# An antibody Fv against an actinomycete helix-turn-helix protein

The target was a helix-turn-helix protein from Actinomycetes, possibly one domain of a longer chain: MTWKKLDQIRRENPVTDEEEYGQAYAEASLAFELARLVYGLRTQAGLTQTELARRMGTTQSSVARWESGGSLPTIDLLDRLGRAVDVRLELVASHHDPTSSKDSPSCAVAFGAR

The starting binder was an antibody Fv: VH: EVQLVESGGGLVQPGGSLRLSCAASEFTFDKYGMSWVRQAPGKGLEWVSVITTEGVTEYADSVKGRFTISRDNSKNTLYLQMNSLRAEDTGVYYCARDDNGALDYWGQGTLVTVSS VL: DIQMTQSPSSLSASVGDRVTITCQASQDVYNELNWYQQKPGKAPKLLIFDTSNLHTGVPSRFSASGSGTDFTFTISSLQPEDIATYYCHQMFGYPVTFGQGTRLEIK

Backbone model:
Amino acid sequence: MTWKKLDQIRRENPVTDEEEYGQAYAEASLAFELARLVYGLRTQAGLTQTELARRMGTTQSSVARWESGGSLPTIDLLDRLGRAVDVRLELVASHHDPTSSKDSPSCAVAFGAR
Amino acid sequence: EVQLVESGGGLVQPGGSLRLSCAASEFTFDKYGMSWVRQAPGKGLEWVSVITTEGVTEYADSVKGRFTISRDNSKNTLYLQMNSLRAEDTGVYYCARDDNGALDYWGQGTLVTVSS
Amino acid sequence: DIQMTQSPSSLSASVGDRVTITCQASQDVYNELNWYQQKPGKAPKLLIFDTSNLHTGVPSRFSASGSGTDFTFTISSLQPEDIATYYCHQMFGYPVTFGQGTRLEIK
Repeated sequence: MTWKKLDQIRRENPVTDEEEYGQAYAEASLAFELARLVYGLRTQAGLTQTELARRMGTTQSSVARWESGGSLPTIDLLDRLGRAVDVRLELVASHHDPTSSKDSPSCAVAFGAR
Repeated sequence: EVQLVESGGGLVQPGGSLRLSCAASEFTFDKYGMSWVRQAPGKGLEWVSVITTEGVTEYADSVKGRFTISRDNSKNTLYLQMNSLRAEDTGVYYCARDDNGALDYWGQGTLVTVSS
Repeated sequence: DIQMTQSPSSLSASVGDRVTITCQASQDVYNELNWYQQKPGKAPKLLIFDTSNLHTGVPSRFSASGSGTDFTFTISSLQPEDIATYYCHQMFGYPVTFGQGTRLEIK
């Protein structure tokens, strides 16, 4: 999968209709979901991007990239984020049952703040 | 295409000052960070400073307290005020557009020579 | 500070050769690594950003990969116009730093 930053797409190809915008969004949807998570955790902690970057030992530009969907943060970086804002994170794997509205629990890994 | 043109370089004695300018065109200047990178004669690249779209600045340790990066978005111009210059500050100074850490377009550079 | 060490410092290769340059970080920089080309007497030019993404207009013979502390830059078939010095650049931590450069010459 070839990543394109949403900001890069917008600057290089200004959106002229909803179809083009929807396609760019879909191609970056995981990065967008993680971007929303990073933004939400930072703002709930009351931190600026610069303050979060300082706690994580990184640059404001790196935080901006993750929050804009321009780069996909690794699990290790999410772990550092969780510790920086004192939030417990979990990866949960569940069996999918298409005949049910609920997935069966399977296993989970905790990280971030503990 | 993105255009960046540095100016203000020259010969200066140790302890002197210079102000570099970087005129930007062909892009929306206030939507990008900007960086200065220098290169001593025959040597590699050394990052000097960055200014973000919000005006947050960072500096290499070797220039902290002596150099000041600034921007004037109404003039599409990036500046580097260099005070208390030293011989080791000699080199070509490039301005570069900073796209979230990647330096995607560079100017031609302006030469700064610090010599007695 | 995060130190970036390139290998080799210089090399000579023939037109058509596959060329590989490596870059090693003194600590984890994750995928926050870029590659630049500087031809003699010219400003640097971005080739690859975020480890492996080609910048606009960069020919497909250029590629790169890696993560963490170990990164590789490759020219699949060397062309005469590829004479340059190549730099890696980490953008994870301040001060952001470049490798010392790899000078590439044609035999």

Residues are numbered sequentially along each chain, not by an antibody convention. Binder residues carry the prefix VH or VL, and all others belong to the target.

In the starting model, VL CDR3 lay against a target loop bearing Thr58 and Thr59, while VL CDR1 reached Thr74 and the helix bearing Asp76, Leu77 and Arg80. Arg65, on another helix, met both antibody chains. Further contacts involved Lys5 and Arg11 near the target's N-terminus.

All structures and binding outcomes here are computed predictions, with no measured affinities behind them. Each trial was made on the best design so far, called the template, and compared with it.

## VL CDR2 and the CDR1 loops

Trial 1 was VL D50Y+N53F. VL Asp50 had only brushed Lys5, Arg65, Gly70 and Ser71, and VL Asn53 had no stable contact. The predicted effect on binding was unfavorable. The variant could not be placed reliably on the target, so its contacts were unknown. Losing an acid near two basic residues may have hurt, as may the bulk of two new rings, but the mutations were not tested separately.

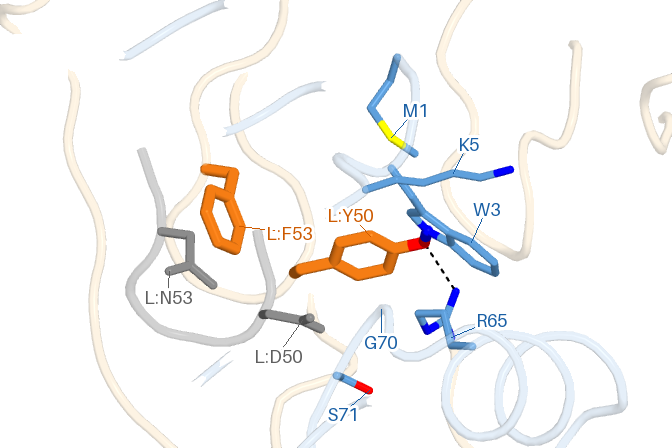
VL D50Y+N53F near Lys5, Arg65, Gly70 and Ser71, with old side chains in gray, new ones in orange and target residues in blue. Each close-up shows one of several predicted models, with close polar atoms joined by dashes; a bond that most other predictions lack is treated as absent in the text.

Trial 2 combined VH G101D with VL Y30E. VH Gly101 had grazed Ser61 and Arg65. VL Tyr30 had packed against Thr74, Asp76 and Leu77 and hydrogen-bonded to Asp76 and Arg80. With both mutations engineered in, the Fv was predicted to be a looser partner, and no dependable binding arrangement emerged. Glutamate probably suited neither the negative charge of Asp76 nor the nonpolar Leu77, although replacing the flexible glycine could also have contributed.

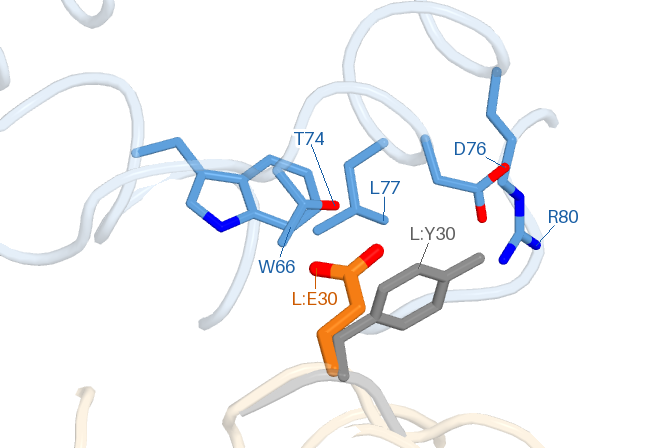
VL Y30E laid onto the earlier design's pose, beside Thr74, Asp76, Leu77 and Arg80.

Trial 3, VL Y30R+N31L, replaced the same tyrosine along with VL Asn31, which lightly touched Ser71. The thing to know about this pair was that it greatly weakened the predicted interaction. Its position on the target was again uncertain. Arginine might have complemented Asp76, but it would also have approached Arg80 and Leu77. Neither charge had helped at VL 30, though each had come with a second mutation.

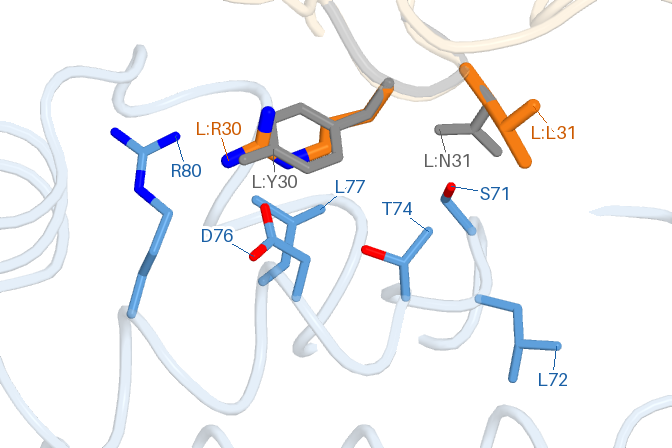
VL Y30R+N31L overlaid on the earlier design's pose, near Ser71, Asp76, Leu77 and Arg80.

Trial 4 was VH Y32I, at a tyrosine that packed against Arg11 and hydrogen-bonded to it. The call on predicted binding was neutral, and the starting design remained the template. VH Ile32 made no lasting contact, while VL Asp50 gained a salt bridge to Arg65. Either the Arg11 contact was worth little or the new bridge offset its loss.

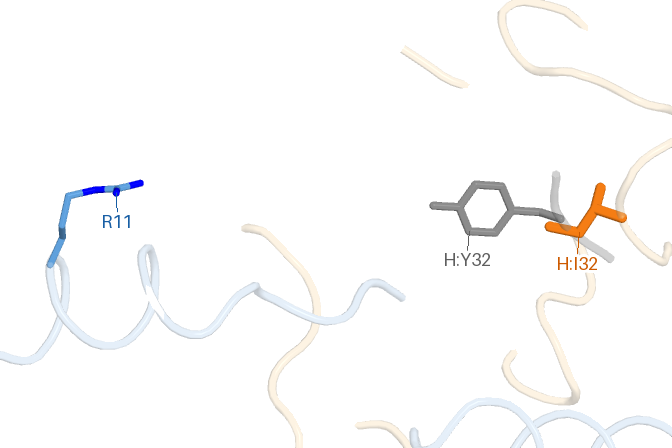
VH Y32I shown with Arg11.

## VL CDR3 and the neighboring Leu77 patch

Trial 5 was VL F92M. VL Phe92 packed against Thr58 and Leu77, and its backbone hydrogen-bonded to Thr58 and to the backbone of Thr59. When methionine was introduced, predicted binding was weakened and the complex could not be modelled with confidence. Methionine is hydrophobic but flexible, so the flat, rigid ring may have been needed to seat this loop.

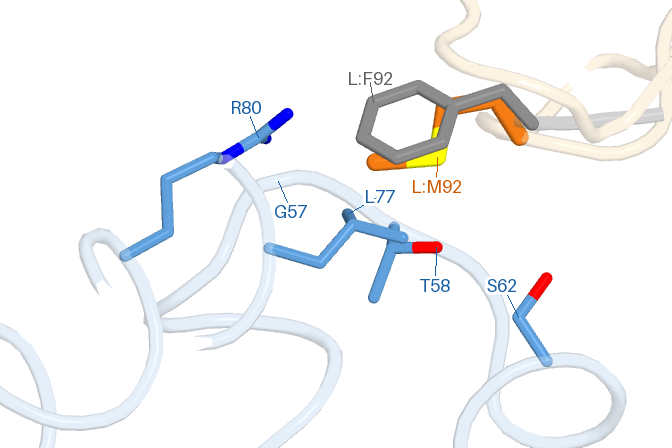
VL F92M among Gly57, Thr58, Ser62, Leu77 and Arg80.

Trial 6, VL F92Q, replaced the same ring between Thr58 and Leu77. Its predicted effect was strongly unfavorable, with no trustworthy pose. Glutamine resembles methionine in length but ends in a polar amide. The larger penalty suggested that this position needed nonpolar character as well as shape.

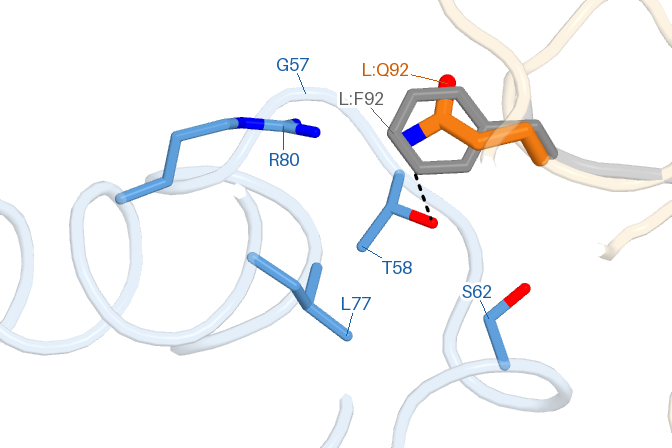
VL F92Q beside Thr58 and Leu77.

Trial 7 was VL Y94V, at a tyrosine resting against Thr59. The model made this Fv a looser partner and left its placement unresolved. A short, branched valine probably could not cover the threonine as the ring had.

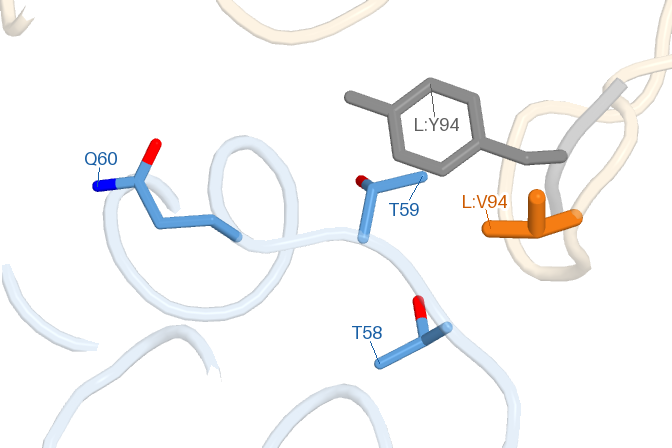
VL Y94V next to Thr58, Thr59 and Gln60.

Trial 8 paired VH Y32E with VL Y30L, replacing the tyrosine on Arg11 and the one on Thr74, Asp76, Leu77 and Arg80. The pair left the predicted strength of the interaction about the same, and the template was kept. VH Glu32 found no steady partner, and VL Leu30 packed against Asp76, Leu77 and Arg80.

The binder also shifted. VL Asp28 gained a salt bridge to Arg80, VL Glu32 hydrogen-bonded to Trp66, and VL Phe92 traded Leu77 for Gly57, while VL Met91 lost its backbone hydrogen bond to Thr59. Uncharged packing thus seemed tolerable at VL 30, at least with this rearrangement, and VH Tyr32 again looked dispensable.

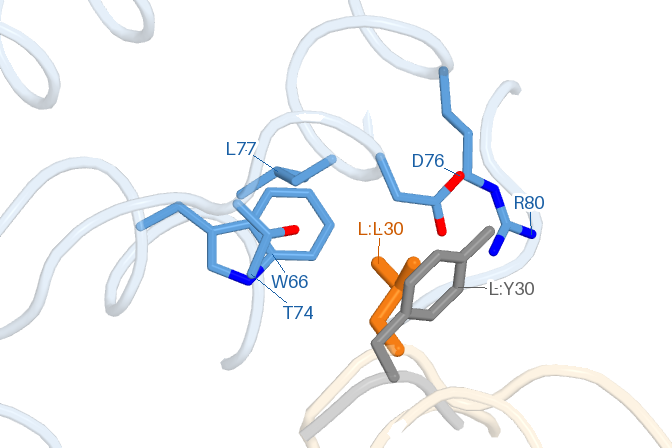
VL Y30L beside Asp76, Leu77 and Arg80.

## The loops around Arg65

Trial 9 was VH N100L plus VL N31D. VH Asn100 had packed against Arg65 and made a backbone hydrogen bond to it, and VL Asn31 had skimmed Ser71. The call on predicted binding was favorable, and this variant became the template. VH Leu100 kept the packing without the hydrogen bond, VL Asp31 still only grazed Ser71, and VL Glu32 gained a hydrogen bond to Ser62. Leucine may have suited the aliphatic stem of Arg65, and aspartate its nearby positive charge, but neither mutation could be credited alone.

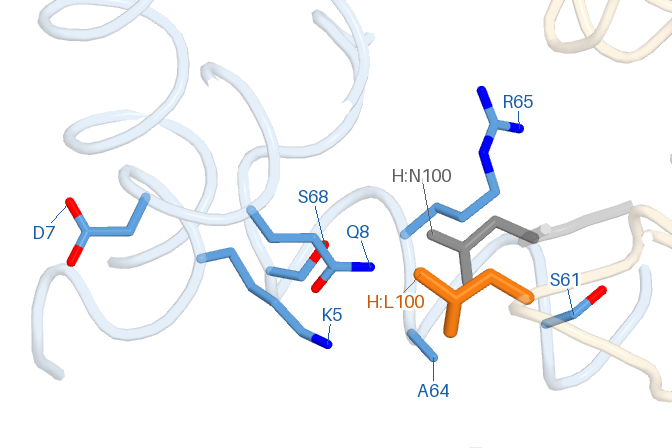
VH N100L near Ser61, Ala64, Arg65 and Ser68.

Trial 10 was VL F92S, at the phenylalanine that contacted Thr58, Thr59 and Leu77. When it was introduced into the new template, predicted binding fell sharply and no convincing pose was found. Serine is both small and polar. Like methionine and glutamine, it could in principle have made the same backbone hydrogen bonds, which suggested that those bonds relied on the ring to hold the loop in place.

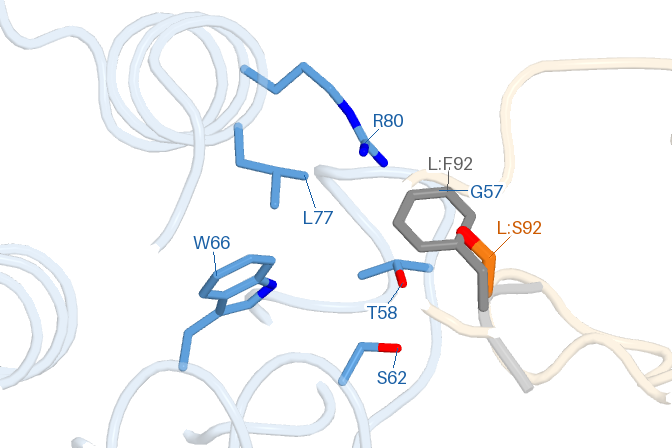
VL F92S with Thr58, Trp66 and Leu77 around it.

Trial 11 was VL M91P. The methionine packed against Arg65, and its backbone hydrogen-bonded to Thr59. The predicted effect was favorable, and the mutation was carried forward. VL Pro91 kept the bond to Thr59 but gave up Arg65, against which VL Glu32 and VL Asp50 now packed. VL Tyr30 also recovered a hydrogen bond to Arg80 that had lapsed since the starting model. Proline may have stiffened CDR3 in a useful shape while leaving its neighbors more room around the arginine.

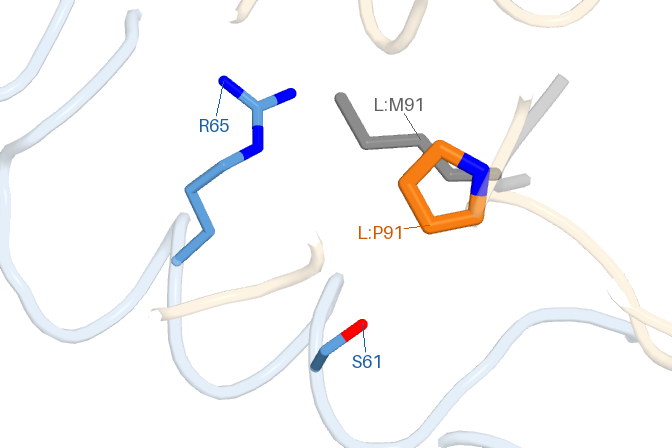
VL M91P near Ser61 and Arg65.

Trial 12 was VL E32T. The glutamate packed against Ser62 and Arg65, hydrogen-bonding to the first and forming a salt bridge with the second. With threonine in its place, the Fv was predicted to be a tighter partner, and it became the template. VL Thr32 packed against Arg65 and hydrogen-bonded to it, while VL Phe92 exchanged Leu77 for Trp66.

A salt bridge was therefore not automatically the best contact. A compact hydroxyl side chain may have fitted better and cost less to strip of water, particularly with VL Asp31 and VL Asp50 supplying negative charge nearby.

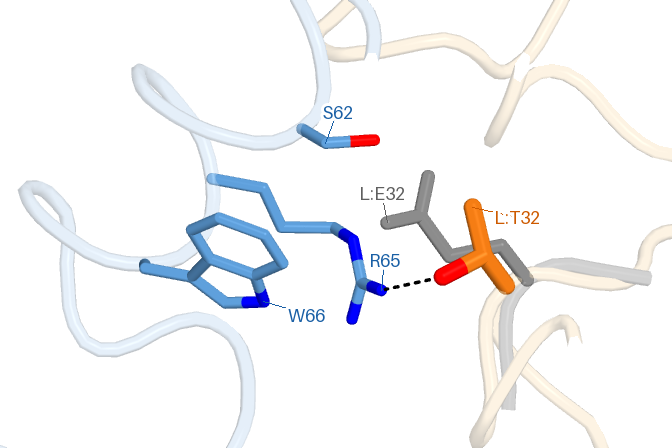
VL E32T beside Ser62, Arg65 and Trp66.

## The rim of the interface

Trial 13 was VL G93Q, at a glycine in marginal contact with Thr59. It left the predicted interaction essentially unchanged and was not adopted. VL Gln93 only brushed Gly57 and Thr59, although VL Phe92 regained Leu77. The position appeared to have room for a side chain but little for it to grip.

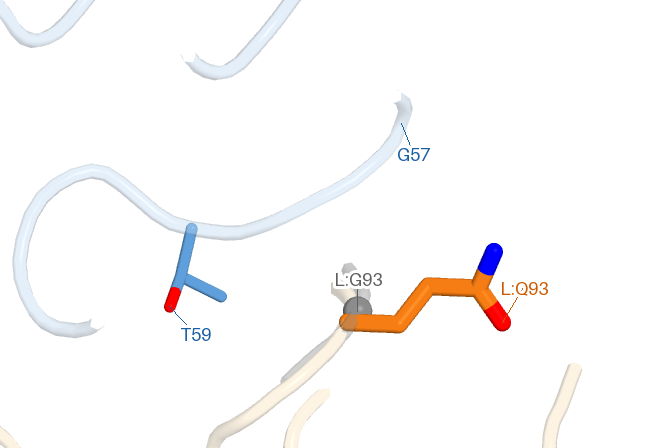
VL G93Q near Gly57 and Thr59.

Trial 14 combined VH T57P with VL G93Q. VH Thr57 had no persistent contact, and VL Gly93 just reached Thr59. The call on predicted binding was favorable, and both mutations entered the template. VH Pro57 stayed clear of the target, and VL Gln93 again grazed Gly57 and Thr59. Elsewhere, VH Thr53 gained a hydrogen bond to Gln60, VL Tyr94 gained one to the Gln60 backbone, and VL Phe92 returned to Leu77.

Since VL G93Q alone had been neutral, the gain pointed to the proline, either by itself or together with the glutamine. It may have acted indirectly by shaping VH CDR2.

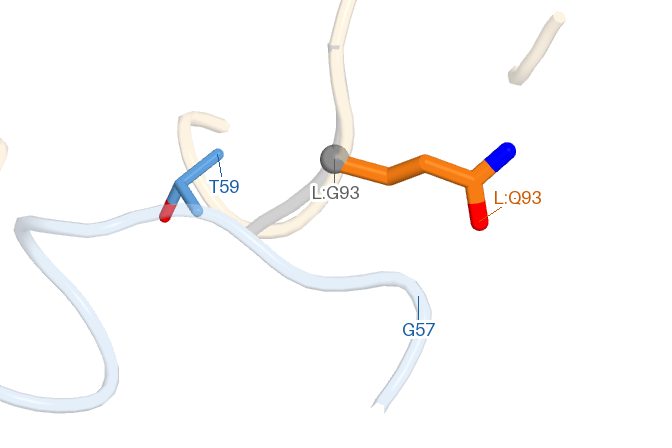
VL G93Q, one mutation of this pair, shown with Gly57 and Thr59.

Trial 15 was VL F49A. This framework phenylalanine had rested on Lys5 in the starting model but no longer held a steady contact. When alanine was introduced, predicted binding was left about the same, and the template stood. VL Ala49 made no stable contact either, consistent with the target's N-terminus contributing little.

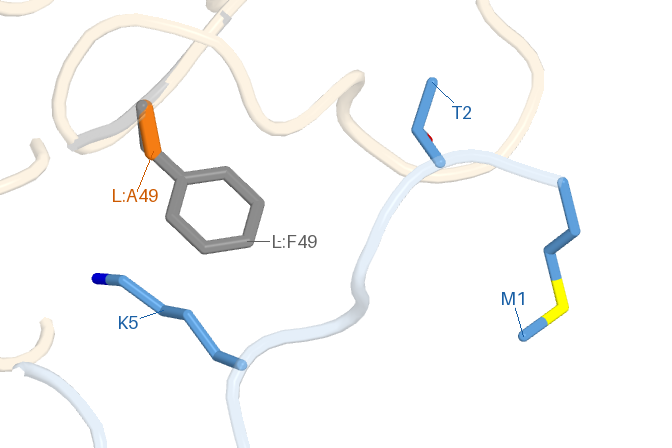
VL F49A with Met1, Thr2 and Lys5.

## What the target wants from a binder

The best design was that of trial 14, carrying VH T57P+N100L and VL N31D+E32T+M91P+G93Q: VH: EVQLVESGGGLVQPGGSLRLSCAASEFTFDKYGMSWVRQAPGKGLEWVSVITTEGVPEYADSVKGRFTISRDNSKNTLYLQMNSLRAEDTGVYYCARDDLGALDYWGQGTLVTVSS VL: DIQMTQSPSSLSASVGDRVTITCQASQDVYDTLNWYQQKPGKAPKLLIFDTSNLHTGVPSRFSASGSGTDFTFTISSLQPEDIATYYCHQPFQYPVTFGQGTRLEIK

It was predicted to bind far better than the starting Fv, with a confidently modelled interface.

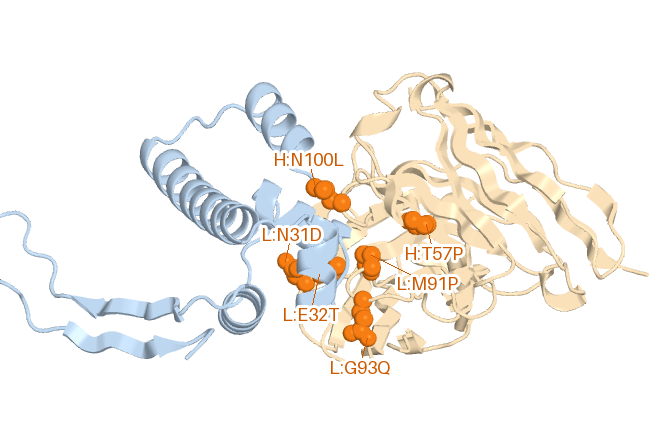
The whole final complex, with the target pale blue, the binder pale orange and the side chains that differ from the start as orange spheres.

The predictions favored a VL CDR3 held against Thr58 and Thr59 by backbone hydrogen bonds. That meant proline at VL 91, an aromatic ring at VL 92 packing against Thr58, Trp66 and Leu77, and tyrosine at VL 94 covering Thr59 and bonding to the Gln60 backbone. At VL 30, tyrosine supplied both packing and hydrogen bonds to the Asp76 helix, though leucine was tolerated in one pairing.

Around Arg65, the favored design mixed chemistries. VL Asp31 and VL Asp50 formed salt bridges, VL Thr32 made a hydrogen bond, and VH Leu100 packed against Ala64 and Arg65. In VH CDR2, with proline at VH 57, VH Thr52 and VH Thr53 met Gln60, VH Glu54 hydrogen-bonded to Gln49 and Thr50, and VH Val56 packed against Thr50. Those four contacting residues were never varied, so their individual worth remained unknown.

The predictions argued against flexible or polar replacements at VL 92 and against shortening VL 94 to valine. Less firmly, because the mutations came in pairs, they disfavored charge at VL 30 and added aromatic bulk at VL 50 and VL 53. They gave little reason to pursue Lys5 or Arg11.